Engineer: How does a binder grip a surface where acidic side chains and exposed backbone lie beside a hydrophobic patch? That is the problem at this site on the isochorismatase hydrolase of Desulfocurvibacter africanus.

The target sequence: MKPALLIIDMLVDFVHEDGALHVPGAQEAIPVIRKVHDTLRERGVPILYLCDAHSLDDPEMADWPPHAIQGTKGAEIISSLEPAPDDLVIQKTHIRGFDEPEVAEKIEELEADYLIITGVATEYCVKETALQARKHGLAVTIVTDGVAGVERNTGDIEGAVKELRLAGVQFLSSKELLGDLEGRVHAA

The starting minibinder: GARAQVVTFLNELQDLRRPAHRELEAMRRAGTSRGAVGRVAEAHWRAFDAKFREIMRAVSAMGVSESEKALFRRLHTGVRDLMLKVVN

Structure prediction before any mutation:
Amino acid sequence: MKPALLIIDMLVDFVHEDGALHVPGAQEAIPVIRKVHDTLRERGVPILYLCDAHSLDDPEMADWPPHAIQGTKGAEIISSLEPAPDDLVIQKTHIRGFDEPEVAEKIEELEADYLIITGVATEYCVKETALQARKHGLAVTIVTDGVAGVERNTGDIEGAVKELRLAGVQFLSSKELLGDLEGRVHAA
Amino acid sequence: GARAQVVTFLNELQDLRRPAHRELEAMRRAGTSRGAVGRVAEAHWRAFDAKFREIMRAVSAMGVSESEKALFRRLHTGVRDLMLKVVN
């Protein structure tokens, strides 16, 4: 398998305590994501950041506080996860990551058949993008300690995990992932 | 253009909100009295509300969409609620 790492929405508005739509637990995910990013990048695994960049007219804003608006500080990737020079950064206006045509195009250009997914939020962009990746025939692993969710309603995250498992998405801790990849990355 | 100026105005309001949020949370963690927290929250709210009203006058003159105006109003409501939550 040829992996790529996807880092979803690790933006000021979602991650910082004073962010406009702070995701609980997002800050605990930072050191996990940084370790996964640095380890995989050192082994030649391509890195893609997928970032909300809402328009001013985005109808989704009716249901949420204004957040991650294109051109605002809140839409910036947090500095502790700043992309390396050759990491890919794709802006999206949709909850489902593959609704941005560039996402599928870049994954195809990379010849990746396996997505490793981190970021926020588990039951929103992470879930929807992972489900789409499965529909595109990609193997998918979600890094359990590298994601965080909102839990707007009790059971939302558990329900999302059930849906993802039914779709064939794997769930591994960062330790399990990095141990497994030592045996796989050389075979790619 | 008008959209770039609207984004600038949003940044200006968020630049007032974020430090206020940080200061009030730091005071809460330090066990600062409710009266002292309330006075700081009131000062931040007054500065934010004044800037918001200035921005809304400018935005009204620019002919921006109702959805863009609604963004500003939702931000204003959210900050007011934040300040009331801190004092209550």

Analyst: The binder's helix 1 runs from the target's L56 and I69 to its acidic D13, E17 and D18, while helix 3 covers target L56, M61 and P66. All structures and effects on binding here are computed predictions, not laboratory measurements.

Engineer: Each candidate modifies the working design, the best so far. What do R18I, E68N and R74Y do to the start?

Analyst: They give a far poorer predicted binder. Originally, R18 forms a salt bridge with target D13, E68 touches target L56, and R74 hydrogen-bonds to the backbone of target M61. The candidate cannot be placed reliably, so losing those interactions is only a possible cause.

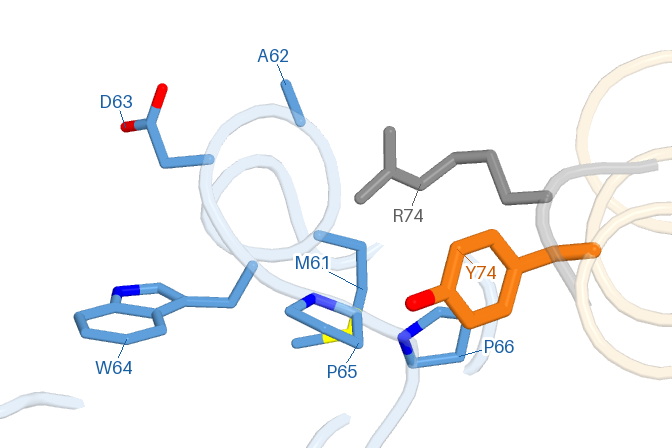
R74Y beside target M61 to P66, with the old side chain gray, the new one orange and target residues blue. Throughout, dashed lines are the polar contacts of just the one model drawn; a bond that most other predictions lack is treated as absent in the text.

Engineer: What about N11S, H21F and T32A?

Analyst: The modelled interface deteriorates. N11 hydrogen-bonds to the backbone of target G71 and K73, whereas the shorter serine only grazes target T72. F21 keeps histidine's contact with target D18 and adds E17, and binder position 32 has no steady contact. The lost hydrogen bonds are the likeliest cost.

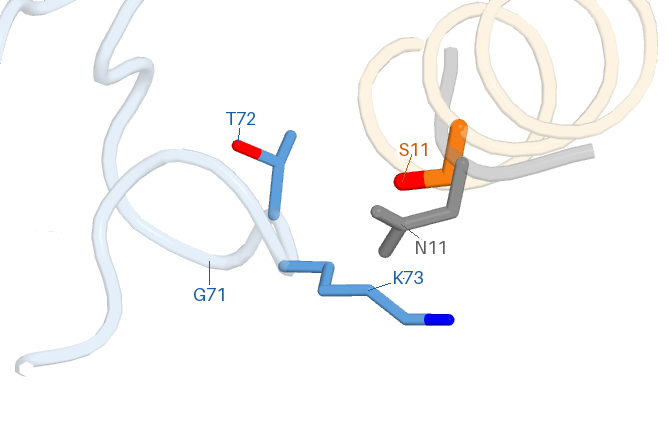
N11S near target G71, T72 and K73.

Engineer: And E25M with S60D?

Analyst: This pair is predicted to improve binding, and both swaps enter the working design. E25 holds a negative charge near target E17, while neutral methionine rests against target E17 and D18. Position 60, in the binder's helix 2, makes no steady contact. Relief of repulsion is plausible, though neither swap is tested alone.

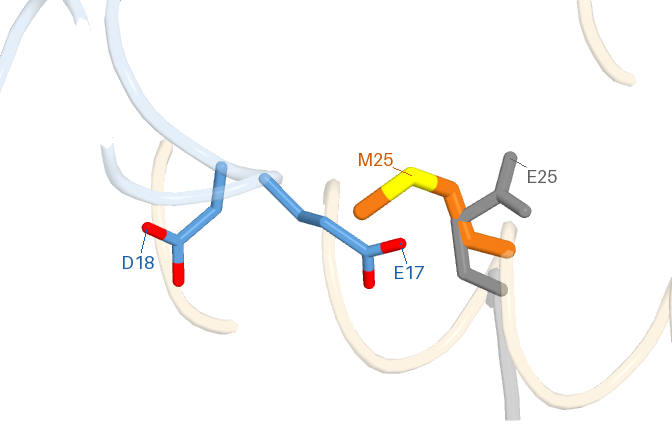
E25M near target E17 and D18.

Engineer: How do R22D and R29I fare?

Analyst: The candidate is predicted to bind far worse. R22 and R29 form salt bridges with target D18 and E17, respectively. Aspartate puts like charges together, and isoleucine loses contact. Binder R17 gains bridges to target D13 and D18, apparently without compensating.

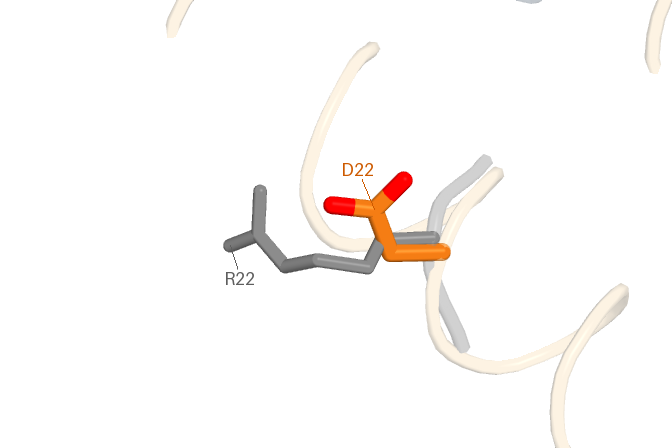
R22D, with the old binder laid onto the new pose.

Engineer: What comes of M25R with R74Y?

Analyst: The modelled interface deteriorates sharply. R25 gains a salt bridge to target E17, and Y74 spreads from target P66 onto W64 and P65, so the local contacts do not explain it. Elsewhere, binder L10 and L71 both lose target I69, which may matter more.

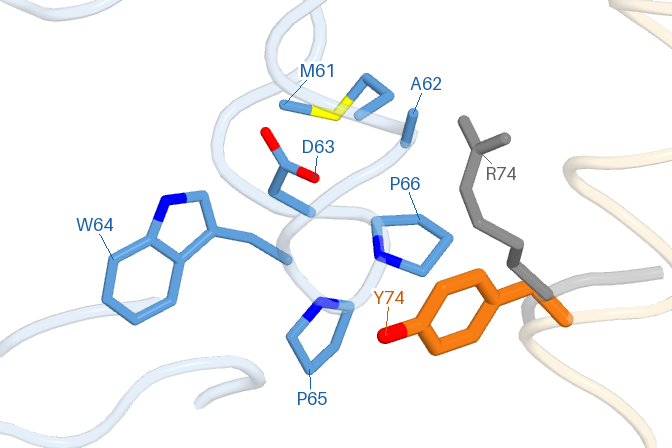
R74Y near target W64, P65 and P66.

Engineer: And N11H with R29H?

Analyst: They are predicted to impair binding severely, leaving no dependable pose. Histidine may not reproduce N11's hydrogen bonds to the target backbone and, being mostly neutral, is a poor substitute for R29 opposite target E17. Either could be responsible.

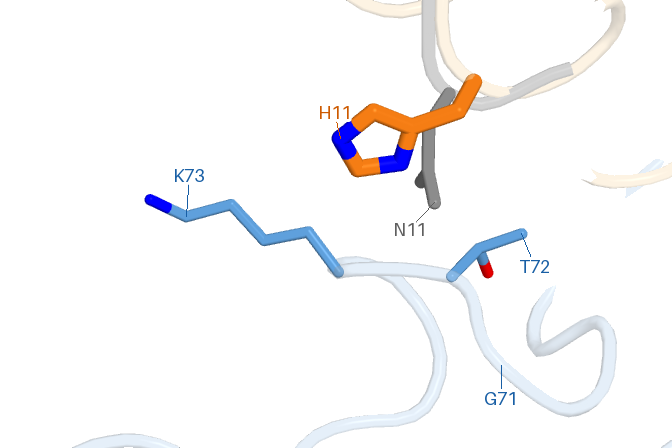
N11H beside target G71, T72 and K73.

Engineer: What do R3T and V7S do?

Analyst: They make a poorer predicted binder. In the working design R3 hydrogen-bonds to target Q70, while threonine only brushes target L56. S7 trades valine's packing against target L56 and G71 for a hydrogen bond to the Q70 backbone, which may not repay the losses.

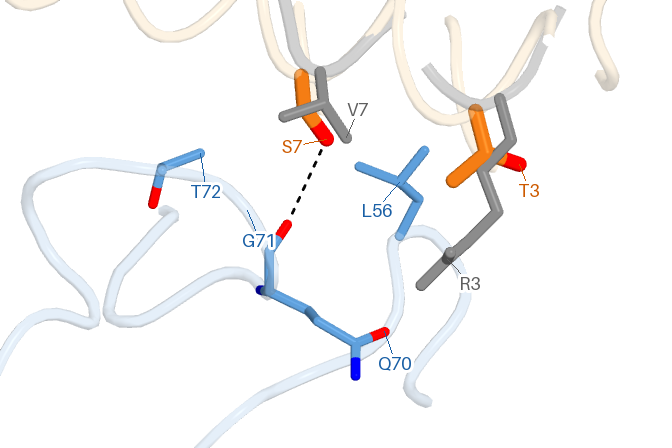
V7S and R3T near target L56, Q70 and G71.

Engineer: How about L10R and E68D?

Analyst: Predicted binding is far worse, with no trustworthy placement. L10 ordinarily lies against target I69, and E68 against target L56. Burying a charge beside isoleucine is probably costly, although shortening the binder's E68 could contribute.

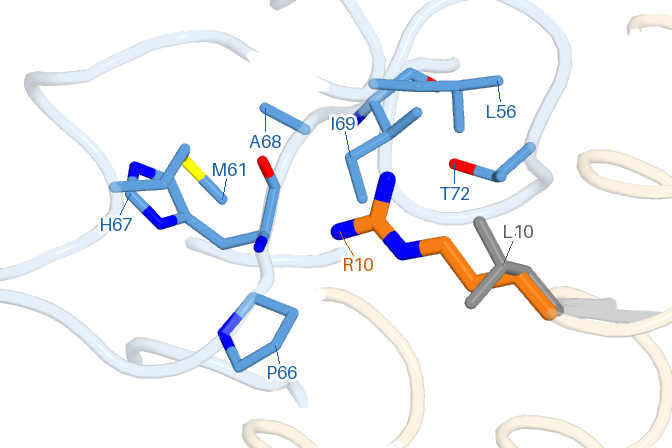
L10R laid onto the earlier pose, near target L56, P66 and I69.

Engineer: And V6A with N11R?

Analyst: This candidate is predicted to bind worse. Alanine scarcely reaches target L56, which valine covers. R11 keeps the backbone hydrogen bond to target G71 but loses the one to K73. Binder E68 also ends up near the like-charged target D57, so several losses may add up.

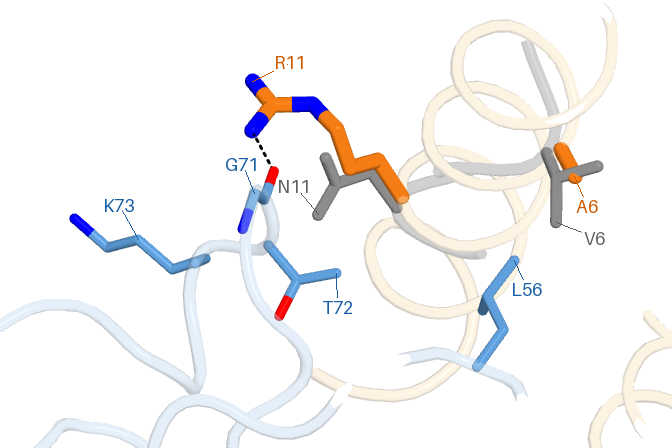
N11R and V6A near target L56, G71, T72 and K73.

Engineer: What happens with Q14E, F52Y and S65P?

Analyst: The modelled interface improves, and all three swaps carry forward. The contacts do not show why. Q14 skims target A20 and P66, whereas E14 sits near the like-charged target D13, and binder R18 exchanges its bridge to D13 for contact with target K73. Binder positions 52 and 65 make no steady contact, so any benefit there is presumably indirect.

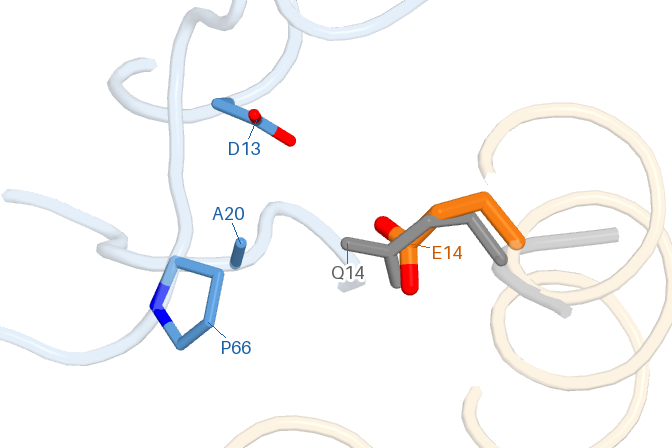
Q14E near target D13, A20 and P66.

Engineer: What about L10R with R17T?

Analyst: It is a far poorer predicted binder, with no reliable pose. The swaps remove the leucine on target I69 and the arginine bonded to the backbone of target D18. Both candidates carrying L10R lose their pose, which implicates that swap without isolating it.

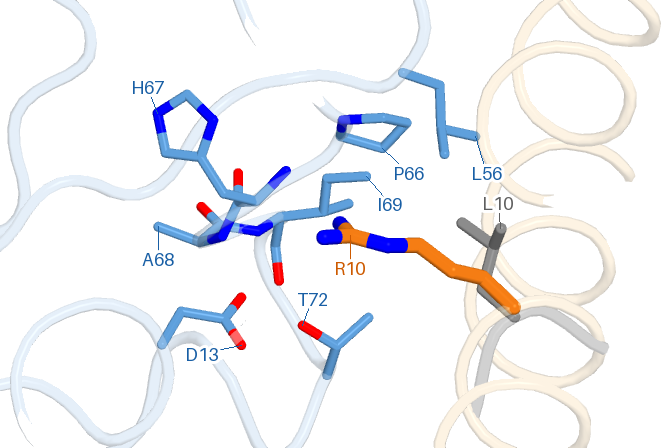
L10R laid onto the earlier pose, near target D13, L56 and I69.

Engineer: And A58K with H76L?

Analyst: These give a better predicted binder and join the working design. Neither position steadily touches the target, before or after. Elsewhere, binder R3 gains packing on target L56 and a salt bridge to D57, and binder R18 regains target D13. Meanwhile, binder E68 leaves target L56, and binder L71 and R74 leave target P66. The helices may be settling differently.

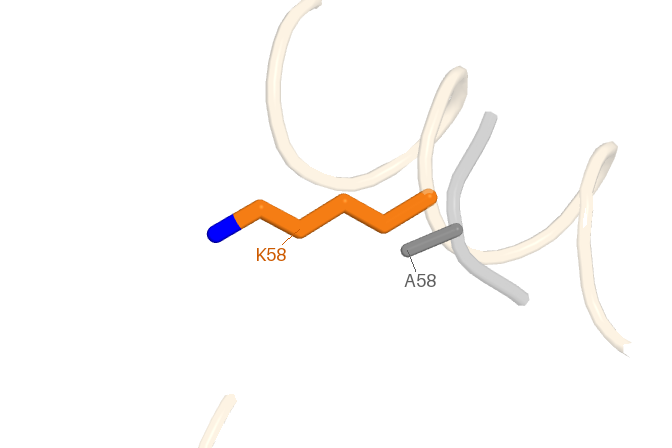
A58K, with no target residue close enough to draw.

Engineer: How do L75R and G78E turn out?

Analyst: They are predicted to impair binding. In helix 3, L75 nestles against target L56, M61 and P66. Arginine adds a hydrogen bond to the L56 backbone but gives up P66. E78 presses on that proline, which glycine hardly reaches, and binder V79 loses it. Charged groups seem ill suited to this nonpolar patch.

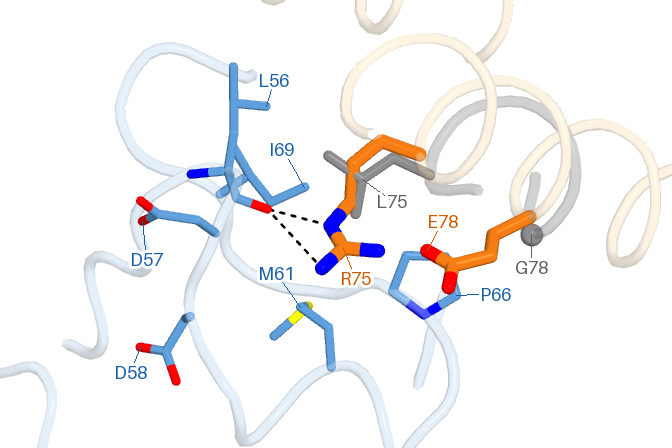
L75R and G78E near target L56, M61 and P66.

Engineer: What of E14L and L71M?

Analyst: The modelled interface deteriorates. L14 removes the like charge beside target D13 but makes no steady contact, and M71 touches target L56 and D57 just as leucine does. These contacts leave the decline unexplained.

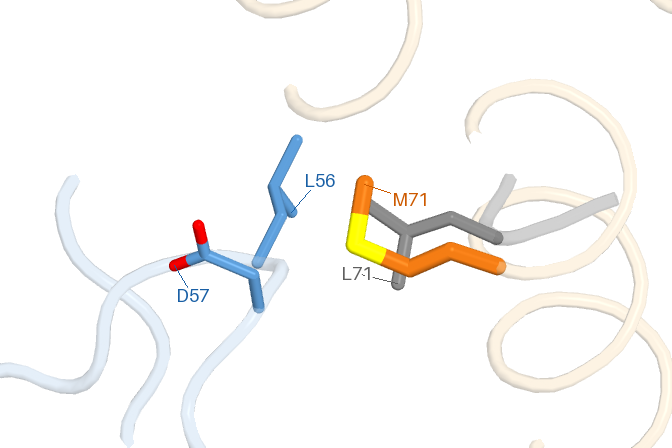
L71M beside target L56 and D57.

Engineer: And R18F with L75Y?

Analyst: The candidate is predicted to bind much worse. F18 lies against target D18 and K73 but cannot form arginine's salt bridge to target D13. Y75 retains leucine's partners, adding target I69 and a hydrogen bond to the L56 backbone. The lost charge or the extra bulk may outweigh those gains.

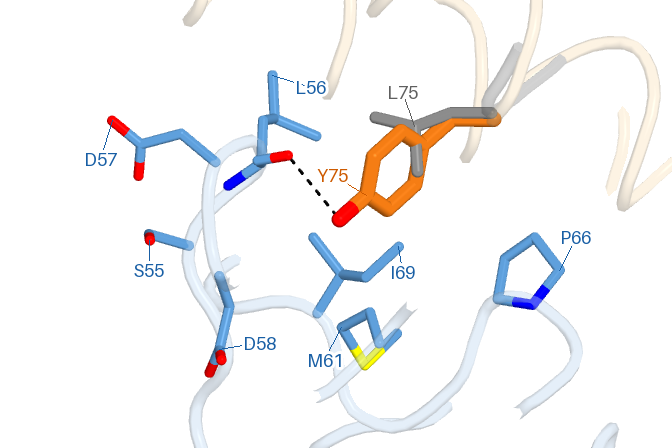
L75Y near target L56, M61, P66 and I69.

Engineer: What follows from V7L and V79M?

Analyst: A poorer predicted binder. Binder position 7 shifts from target G71 to L56, while binder F72 loses L56. M79 keeps valine's contact with target P66. The larger side chains may disturb neighbouring packing.

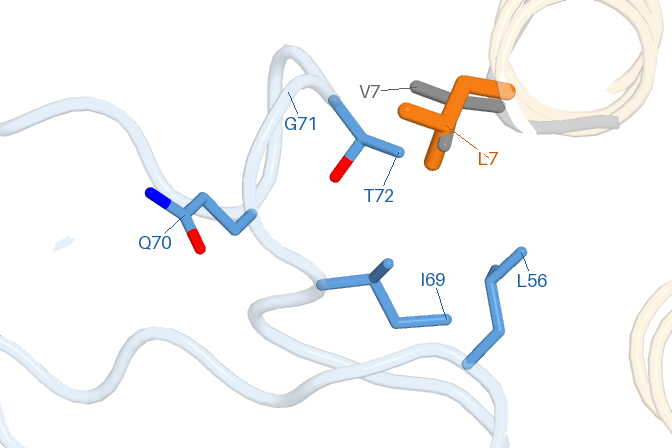
V7L near target L56, I69 and G71.

Engineer: And R17M with G78I?

Analyst: They are predicted to impair binding greatly. Methionine cannot supply R17's hydrogen bond to the backbone of target D18. I78 contacts target P66 more fully than glycine, but binder V79 loses that proline, as with G78E. Both the missing bond and crowding are plausible causes.

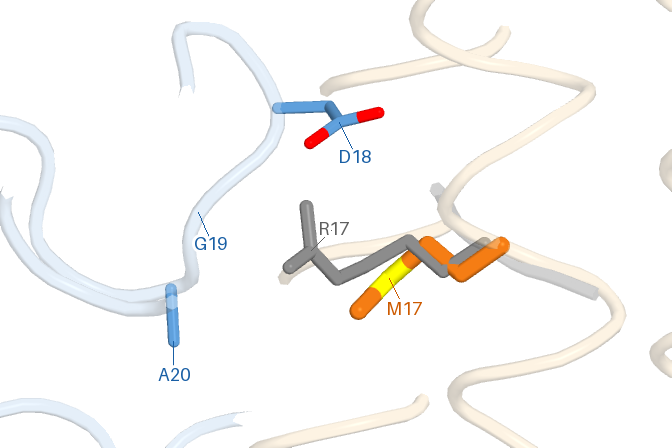
R17M near target D18, G19 and A20.

Engineer: Which design comes out best overall?

Analyst: The one carrying Q14E, E25M, F52Y, A58K, S60D, S65P and H76L. It is a far better predicted binder than the start, with a confidently modelled interface.

Its sequence: GARAQVVTFLNELEDLRRPAHRELMAMRRAGTSRGAVGRVAEAHWRAFDAKYREIMRKVDAMGVPESEKALFRRLLTGVRDLMLKVVN

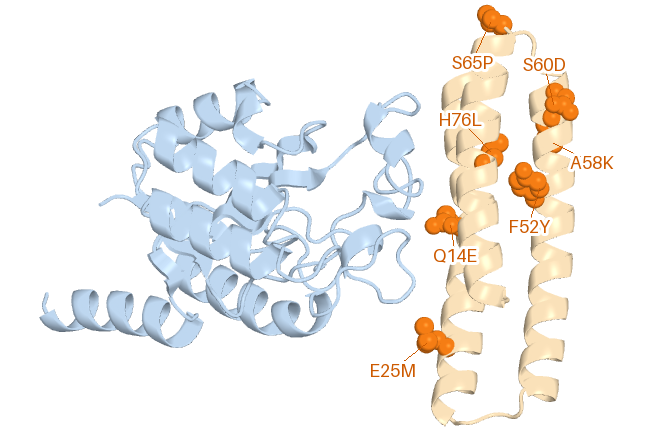
The final complex, with the target pale blue, the binder pale orange and side chains that differ from the start as orange spheres.

Engineer: So what does this target want from a binder?

Analyst: The predictions favor arginines along helix 1: R18, R22 and R29 pair with target D13, D18 and E17, and R3 with target D57. They also favor hydrogen-bond donors facing exposed backbone, with N11 at target G71 and K73, and R17 at target D18. Binder position 25 does best among those tried as neutral methionine, although it has no steady contact in the final model.

For the nonpolar surface, they favor moderately sized hydrophobic side chains. V6, V7 and L10 meet target L56, G71 and I69, respectively. On helix 3, L71, F72, L75, V79 and L82 together cover target L56, M61, P65 and P66, with glycine at binder position 78 apparently leaving room.

They disfavor an acid at binder position 22, charge at 10 or 75, tyrosine at 74, added bulk at 7, 75 or 78, and replacing N11 or the helix 1 arginines named above. Because the swaps come in groups, each preference is an inference. Extra contacts alone do not ensure better predicted binding, and swaps away from the interface can improve it.